# Side-chain replacements in an antibody Fv designed against acetone carboxylase

The target is acetone carboxylase from Actinomycetota, possibly a single domain of it.

Target sequence: MSGDRGTDAVLCSAKGCRAPARWALVWNNPKLHTPDREKVWTACDEHREQLAHHLAVRSFLRRVDPLA

Starting Fv, numbered sequentially along each chain: VH: QVQLQQSGPRLVRPSQTLSLTCAISGDSITSTVNLWSWIRQSPSRGLEWLGRTYYYSKWYNDYAVSVKSRITVNPDTSRNQFTLQLNSVTPEDTALYYCARTNVLSNPQAFDYWGQGTLVTVSS VL: QSALTQPASVSGSPGQSITISCTGTSSDIGGYGHVTWYQQHPDKAPKVLLYEVNKRPSGVSSRFSGSKSGNTASLTISGLQAEDQADYHCSSVLDDGRHVFGGGTKLTVL

The two are predicted to dock like this:
């Protein structure tokens, strides 16, 4: 039985995931965004690799940062 | 420690197929965070990315437009290796060939480990 | 189709600073792709020297620095040493995800 994380927690962006995020996946789609635009997906440890792979193979992924 | 070890013939005649192998140790070819590329180097063209293979639920490939009609990159999971096949070669394909890895978690736009290189000469 | 333009060669004396330029287009260096620099000693594979324009991997000396303005990236080597004699390659990613490289620069330490 896990405790309530509260509504202020940053959650993993994976569909249906409610785990707290631990990572920021910083990305940009060059067909839609200016070069200085930084989009962020958030990821828990379980989904970090899946979401990073998804962005990277499309050449959107800039970097993966830990959340403070 | 990750190492990439290349093998294959160093002399290929025009119109034949260039075929090289890259064996991986210290890592798995099926890791979802790694992309496996072939890159070649010549004095006239410098470094040139040719294509890649990668695994996510199944195998995928991406190829450079300049070679897309002649290239195949194939994984071999049982031997933890991947191959380059470049068909219908000409002397313009003479180059030093490298295999290389991208790890998308650490540096998604760079190649962090490289094979030792294989100089392939295409000549009659 | 597009290649990044680097000078074919540069030289400097020990202790000096040198700069290697890498010029592309708004579709690579000037746009969406990061800039990566590789150092390549004779008979060796390239290794990452700088990534994301100016970030150094662990083990790379702070004598190496990078910058980008418009369509041009620059690698600066300060306090030049004999072991810096090598080929230097820049790279970026086109807006369609393809990798592009410069032609390479041979650095000679006099």
């Amino acid at each position: 039985m896990s405790g309530d994380r509260g509504t202020d927690a940053v959650l993993c962006s994976a569909k249906g995931c409610r785990a707290p995020a631990r990572w920021a996946l910083v990305w940009n789609n060059p067909k839609l965004h200016t070069p200085d635009r930084e989009k962020v997906w958030t990821a828990c440890d379980e989904h970090r690799e899946q979401l990073a792979h998804h962005l990277a193979v499309r050449s959107f992924l800039r970097r993966v940062d830990p959340l403070a | 420690q990750v190492q990439l070890q290349q093998s294959g013939p160093r002399l290929v005649r025009p119109s034949q197929t260039l075929s090289l192998t890259c064996a991986i140790s210290g890592d798995s070819i099926t890791s979802t965070v790694n992309l496996w590329s072939w890159i070649r180097q010549s004095p006239s063209r410098g470094l040139e990315w040719l294509g890649r293979t990668y695994y996510y639920s199944k195998w995928y490939n991406d190829y450079a437009v300049s070679v897309k009609s002649r290239i195949t990159v194939n994984p071999d999971t049982s031997r933890n290796q991947f191959t380059l096949q470049l068909n219908s070669v000409t002397p313009e394909d003479t180059a030093l060939y490298y295999c290389a890895r991208t790890n998308v978690l650490s540096n998604p736009q760079a190649f962090d480990y490289w094979g030792q290189g294989t100089l392939v000469t295409v000549s009659s | 189709q597009s290649a990044l333009t680097q000078p074919a060669s540069v030289s400097g004396s020990p202790g000096q600073s040198i700069t290697i330029s890498c010029t592309g287009t708004s579709s690579d260096i000037g746009g969406y792709g990061h800039v990566t620099w590789y150092q390549q000693h004779p008979d060796k594979a390239p290794k990452v020297l700088l990534y994301e324009v100016n970030k150094r991997p662990s083990g790379v000396s702070s004598r190496f620095s990078g910058s980008k303005s418009g369509n041009t990236a620059s690698l600066t080597i300060s306090g030049l040493q004999a072991e810096d004699q090598a080929d230097y390659h820049c790279s970026s990613v086109l807006d369609d995800g393809r990798h592009v490289f410069g032609g390479g620069t041979k650095l000679t330490v006099l």

All structures and binding effects described here are predicted by computation and have not been measured experimentally.

## Round 1: VL position 93

Replacing V with T at position 93 of VL, in CDR-L3, improves predicted binding. The valine only grazes target loop residue S59, whereas threonine packs against it, and VL E52 gains a salt bridge to target R63. A similarly sized but more polar side chain plausibly suits the neighboring serine. This variant becomes the template, the design on which further replacements are made.

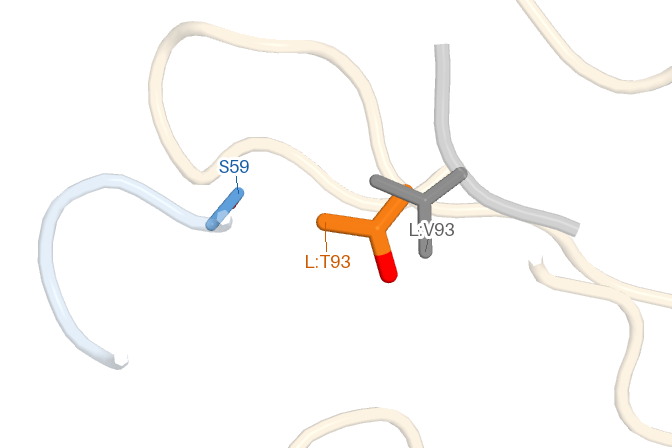
V to T at VL position 93, with the old side chain in gray, the new one in orange and target S59 in blue. Only one of the repeated predictions is pictured each time, with dashes for its possible hydrogen bonds; the discussion ignores those that don't recur across predictions.

## Round 2: VH position 109

With Q to L at position 109 of VH, in CDR-H3, predicted binding is essentially unchanged. Glutamine hydrogen-bonds to the backbone of target L61, while leucine makes only marginal contact with that residue. The bond therefore appears dispensable. The template keeps glutamine.

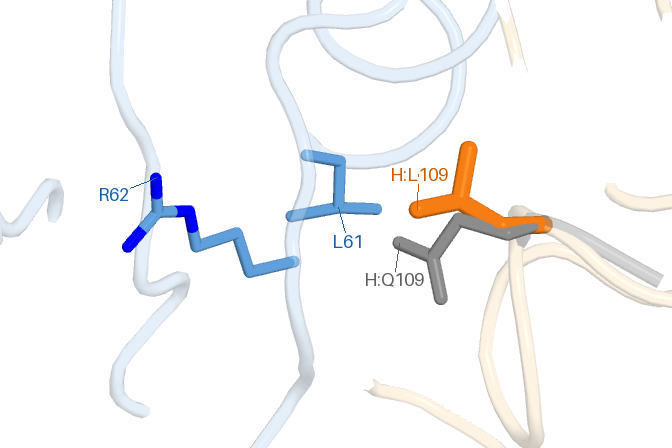
Q to L at VH position 109, shown with target L61 and R62.

## Round 3: VH position 109

Q to E at position 109 of VH gives a much poorer predicted binder and is discarded. The complex cannot be modelled reliably, so the new contacts are unknown. Glutamate resembles glutamine in shape, but would bring a negative charge near the backbone of target L61, which probably costs more than simply losing a hydrogen bond.

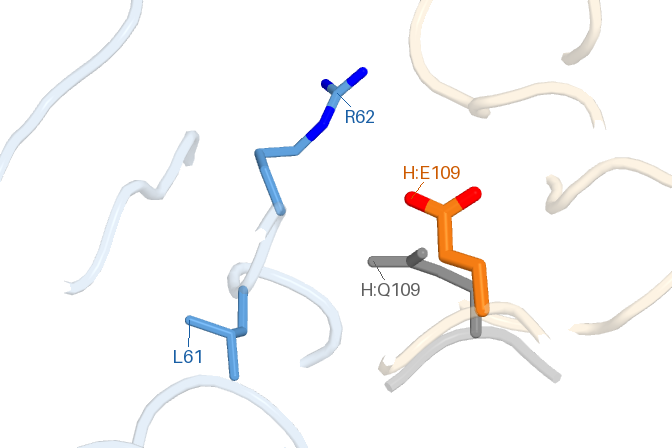
Q to E at VH position 109, shown with target L61 and R62.

## Round 4: VL position 97

G to D at position 97 of VL, in CDR-L3, reduces predicted binding. The glycine backbone hydrogen-bonds to target S59. Aspartate trades this bond for glancing contacts with target V57, R58 and S59, and the backbone bond from VL L94 to S59 also disappears. The loop may need glycine's small size or flexibility to approach closely, and glycine stays.

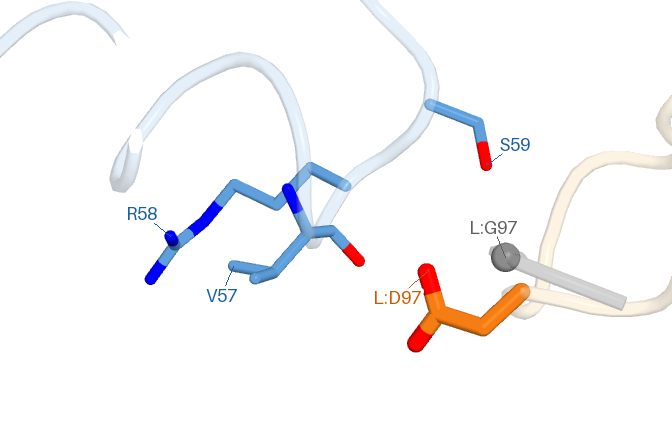
G to D at VL position 97, beside target V57, R58 and S59.

## Round 5: VH position 59

The variant with W to F at position 59 of VH, in CDR-H2, is a better predicted binder. Neither aromatic residue contacts the target consistently, so the contacts do not explain the gain. The phenylalanine joins VL T93 in the template.

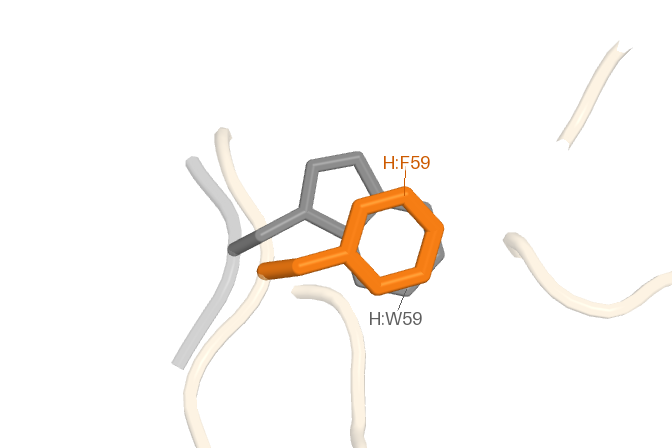
W to F at VH position 59, with no target residue near enough to draw.

## Round 6: VH position 104

After V to Y at position 104 of VH, in CDR-H3, predicted binding is greatly reduced. Valine rests against A52 and A56, one turn apart on the target helix. Tyrosine yields no dependable binding geometry, perhaps because its ring cannot fit where the loop meets these small residues. Valine is retained.

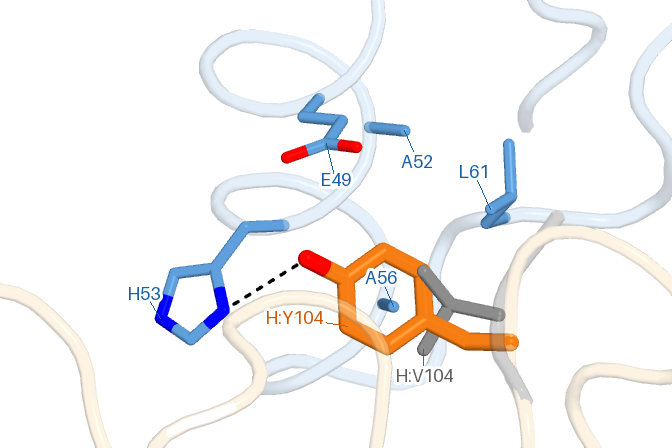
V to Y at VH position 104, with target E49, A52, H53, A56 and L61.

## Round 7: VL position 31

G to L at position 31 of VL, in CDR-L1, leaves predicted binding about the same. Glycine lightly brushes target P35, whereas leucine packs against target P30, and VL H34 gains contact with target S59. The added packing brings no evident benefit, and the replacement is not carried forward.

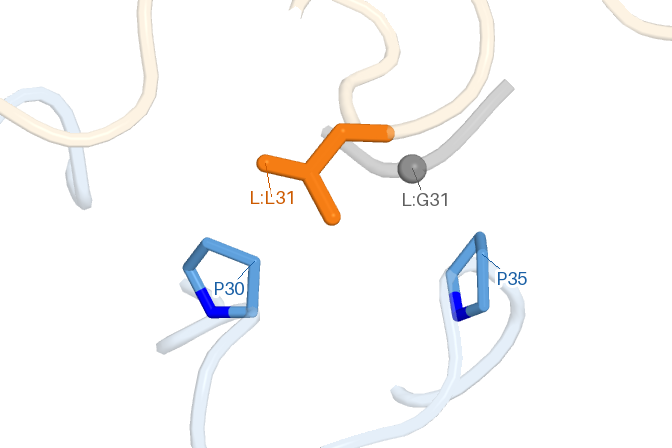
G to L at VL position 31, near target P30 and P35.

## Round 8: VH position 109

Q to I at position 109 of VH produces a predicted binder comparable to the template, which stays as it is. Isoleucine loses the hydrogen bond to target L61 and makes no persistent contact of its own. Since leucine is also tolerated, the glutamate penalty more likely reflects charge than the missing bond.

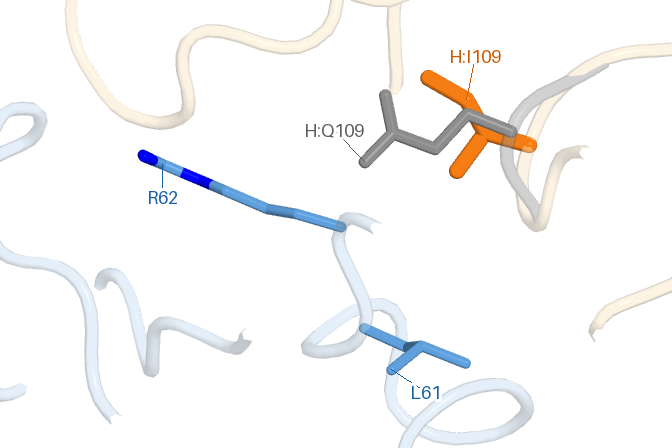
Q to I at VH position 109, shown with target L61 and R62.

## Round 9: VH position 108

With P to T at position 108 of VH, in CDR-H3, the design is a poorer predicted binder. Proline packs against target L61, while threonine only skims R62 and R63 on the adjoining target strand. The salt bridge from VL E52 to target R63 is lost too. Proline probably supplies both a nonpolar surface and a restrained loop shape, and it is kept.

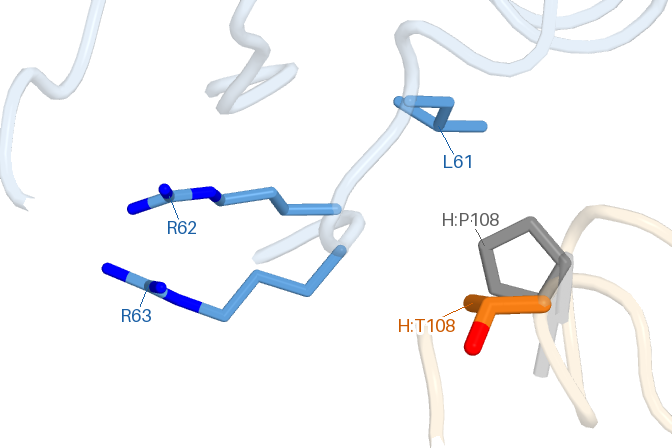
P to T at VH position 108, with target L61, R62 and R63.

## Round 10: VH position 104

V to L at position 104 of VH sharply reduces predicted binding and is not adopted. No reliable complex emerges to compare with valine's fit against target A52 and A56. Leucine is also hydrophobic and just one carbon larger, which suggests that size or branching matters here.

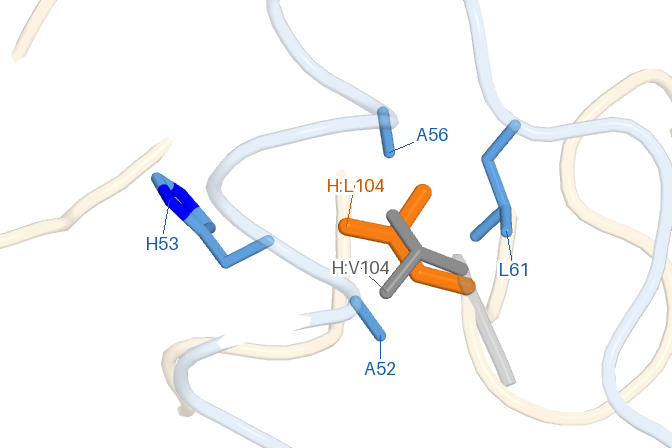
V to L at VH position 104, with target A52, H53, A56 and L61.

## Round 11: VH position 33

The replacement V to H at position 33 of VH, in CDR-H1, makes a poorer predicted binder. Both residues pack against E49 on the target helix. Histidine adds a hydrogen bond to it, and VH T32 gains packing there as well. These contacts do not account for the decline, although the cost of burying polar groups could contribute. The template retains valine.

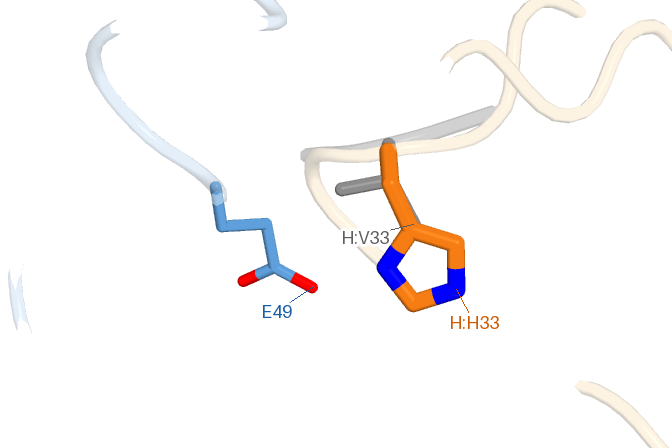
V to H at VH position 33, next to target E49.

## Round 12: VH position 55

Following Y to Q at position 55 of VH, in CDR-H2, predicted binding is strongly reduced. Either residue has only slight contact with target H53, but with glutamine the adjacent VH Y56 no longer packs against target Q50. Tyrosine may act indirectly by supporting the loop, and it remains in the template.

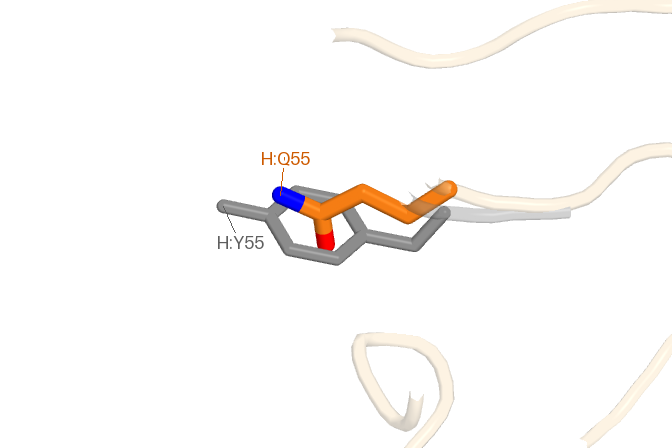
Y to Q at VH position 55, with no target residue close enough to show.

## Round 13: VH position 104

V to M at position 104 of VH results in a far poorer predicted binder and is set aside. The Fv can no longer be placed on the target with confidence. Like tyrosine and leucine, methionine is larger than valine and lacks its beta branch. Flexibility apparently does not compensate at the surface formed by target A52 and A56.

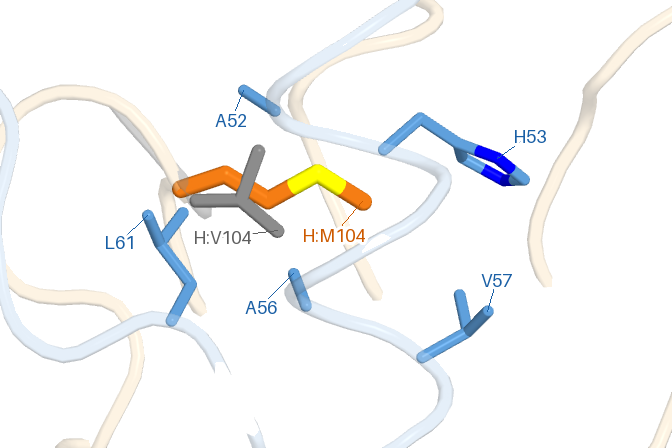
V to M at VH position 104, with target A52, H53, A56, V57 and L61.

## Round 14: VH position 55

For Y to F at position 55 of VH, predicted binding is effectively unchanged. Phenylalanine preserves the faint contact with target H53. Together with the glutamine result, this suggests that the aromatic ring matters and the hydroxyl contributes little. The template keeps tyrosine.

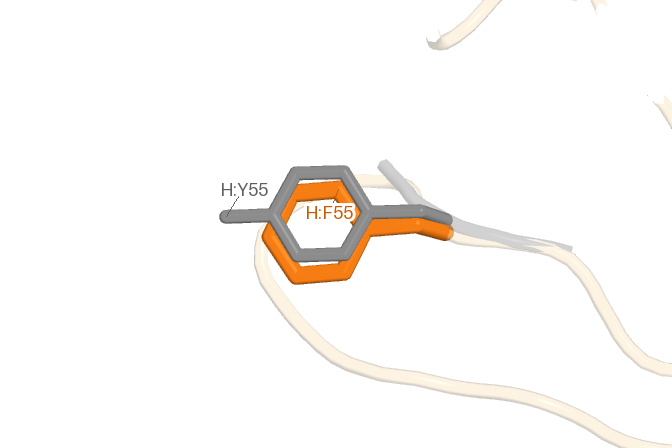
Y to F at VH position 55, with no target residue near enough to draw.

## Round 15: VL position 96

D to G at position 96 of VL, in CDR-L3, greatly improves predicted binding. Aspartate has no consistent target contact, while glycine just reaches target V57. Elsewhere, VL H34 gains a hydrogen bond to the backbone of target S59. Removing the charge or freeing the backbone may let the VL loops settle more favorably. This replacement enters the template.

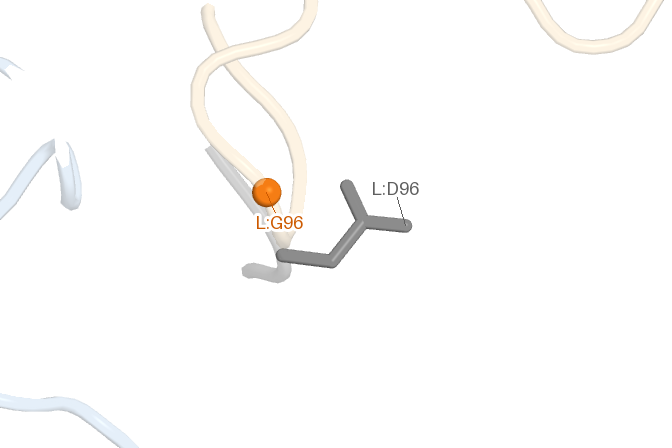
D to G at VL position 96, with no target residue close enough to show.

## Final design and predicted preferences

The best design combines V to T at VL position 93, W to F at VH position 59 and D to G at VL position 96. It is a far better predicted binder than the starting Fv, and its interface is modelled with confidence.

Final Fv: VH: QVQLQQSGPRLVRPSQTLSLTCAISGDSITSTVNLWSWIRQSPSRGLEWLGRTYYYSKFYNDYAVSVKSRITVNPDTSRNQFTLQLNSVTPEDTALYYCARTNVLSNPQAFDYWGQGTLVTVSS VL: QSALTQPASVSGSPGQSITISCTGTSSDIGGYGHVTWYQQHPDKAPKVLLYEVNKRPSGVSSRFSGSKSGNTASLTISGLQAEDQADYHCSSTLDGGRHVFGGGTKLTVL

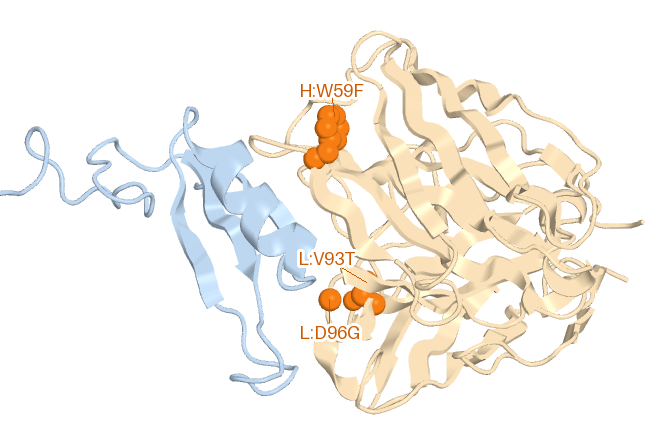
The final complex, with the target in pale blue, the binder in pale orange and side chains that differ from the start as orange spheres.

Along the target helix, the predictions favor compact nonpolar and aromatic side chains. VH V104 fits against target A52 and A56, VH V33 meets target E49, and VH Y54 and Y56 together cover target Q50, H53, H54 and V57. Just beyond the helix, VH P108 rests on target L61. An aromatic ring is favored at VH 55, and phenylalanine over tryptophan at VH 59.

At the target loops, the predictions favor hydrogen bonding to S59, supplied by VL H34 and the VL L94 backbone, with threonine at VL 93 and glycines at VL 96 and 97. VL Y32 packs against target P30, S59 and F60, and VL D95 forms a salt bridge with target K31, although neither is tested by replacement.

The predictions disfavor larger side chains at VH 104, histidine at VH 33, threonine at VH 108 and glutamine at VH 55. They also argue against aspartate at VL 96 or 97 and glutamate at VH 109, where uncharged glutamine, leucine and isoleucine serve about equally well.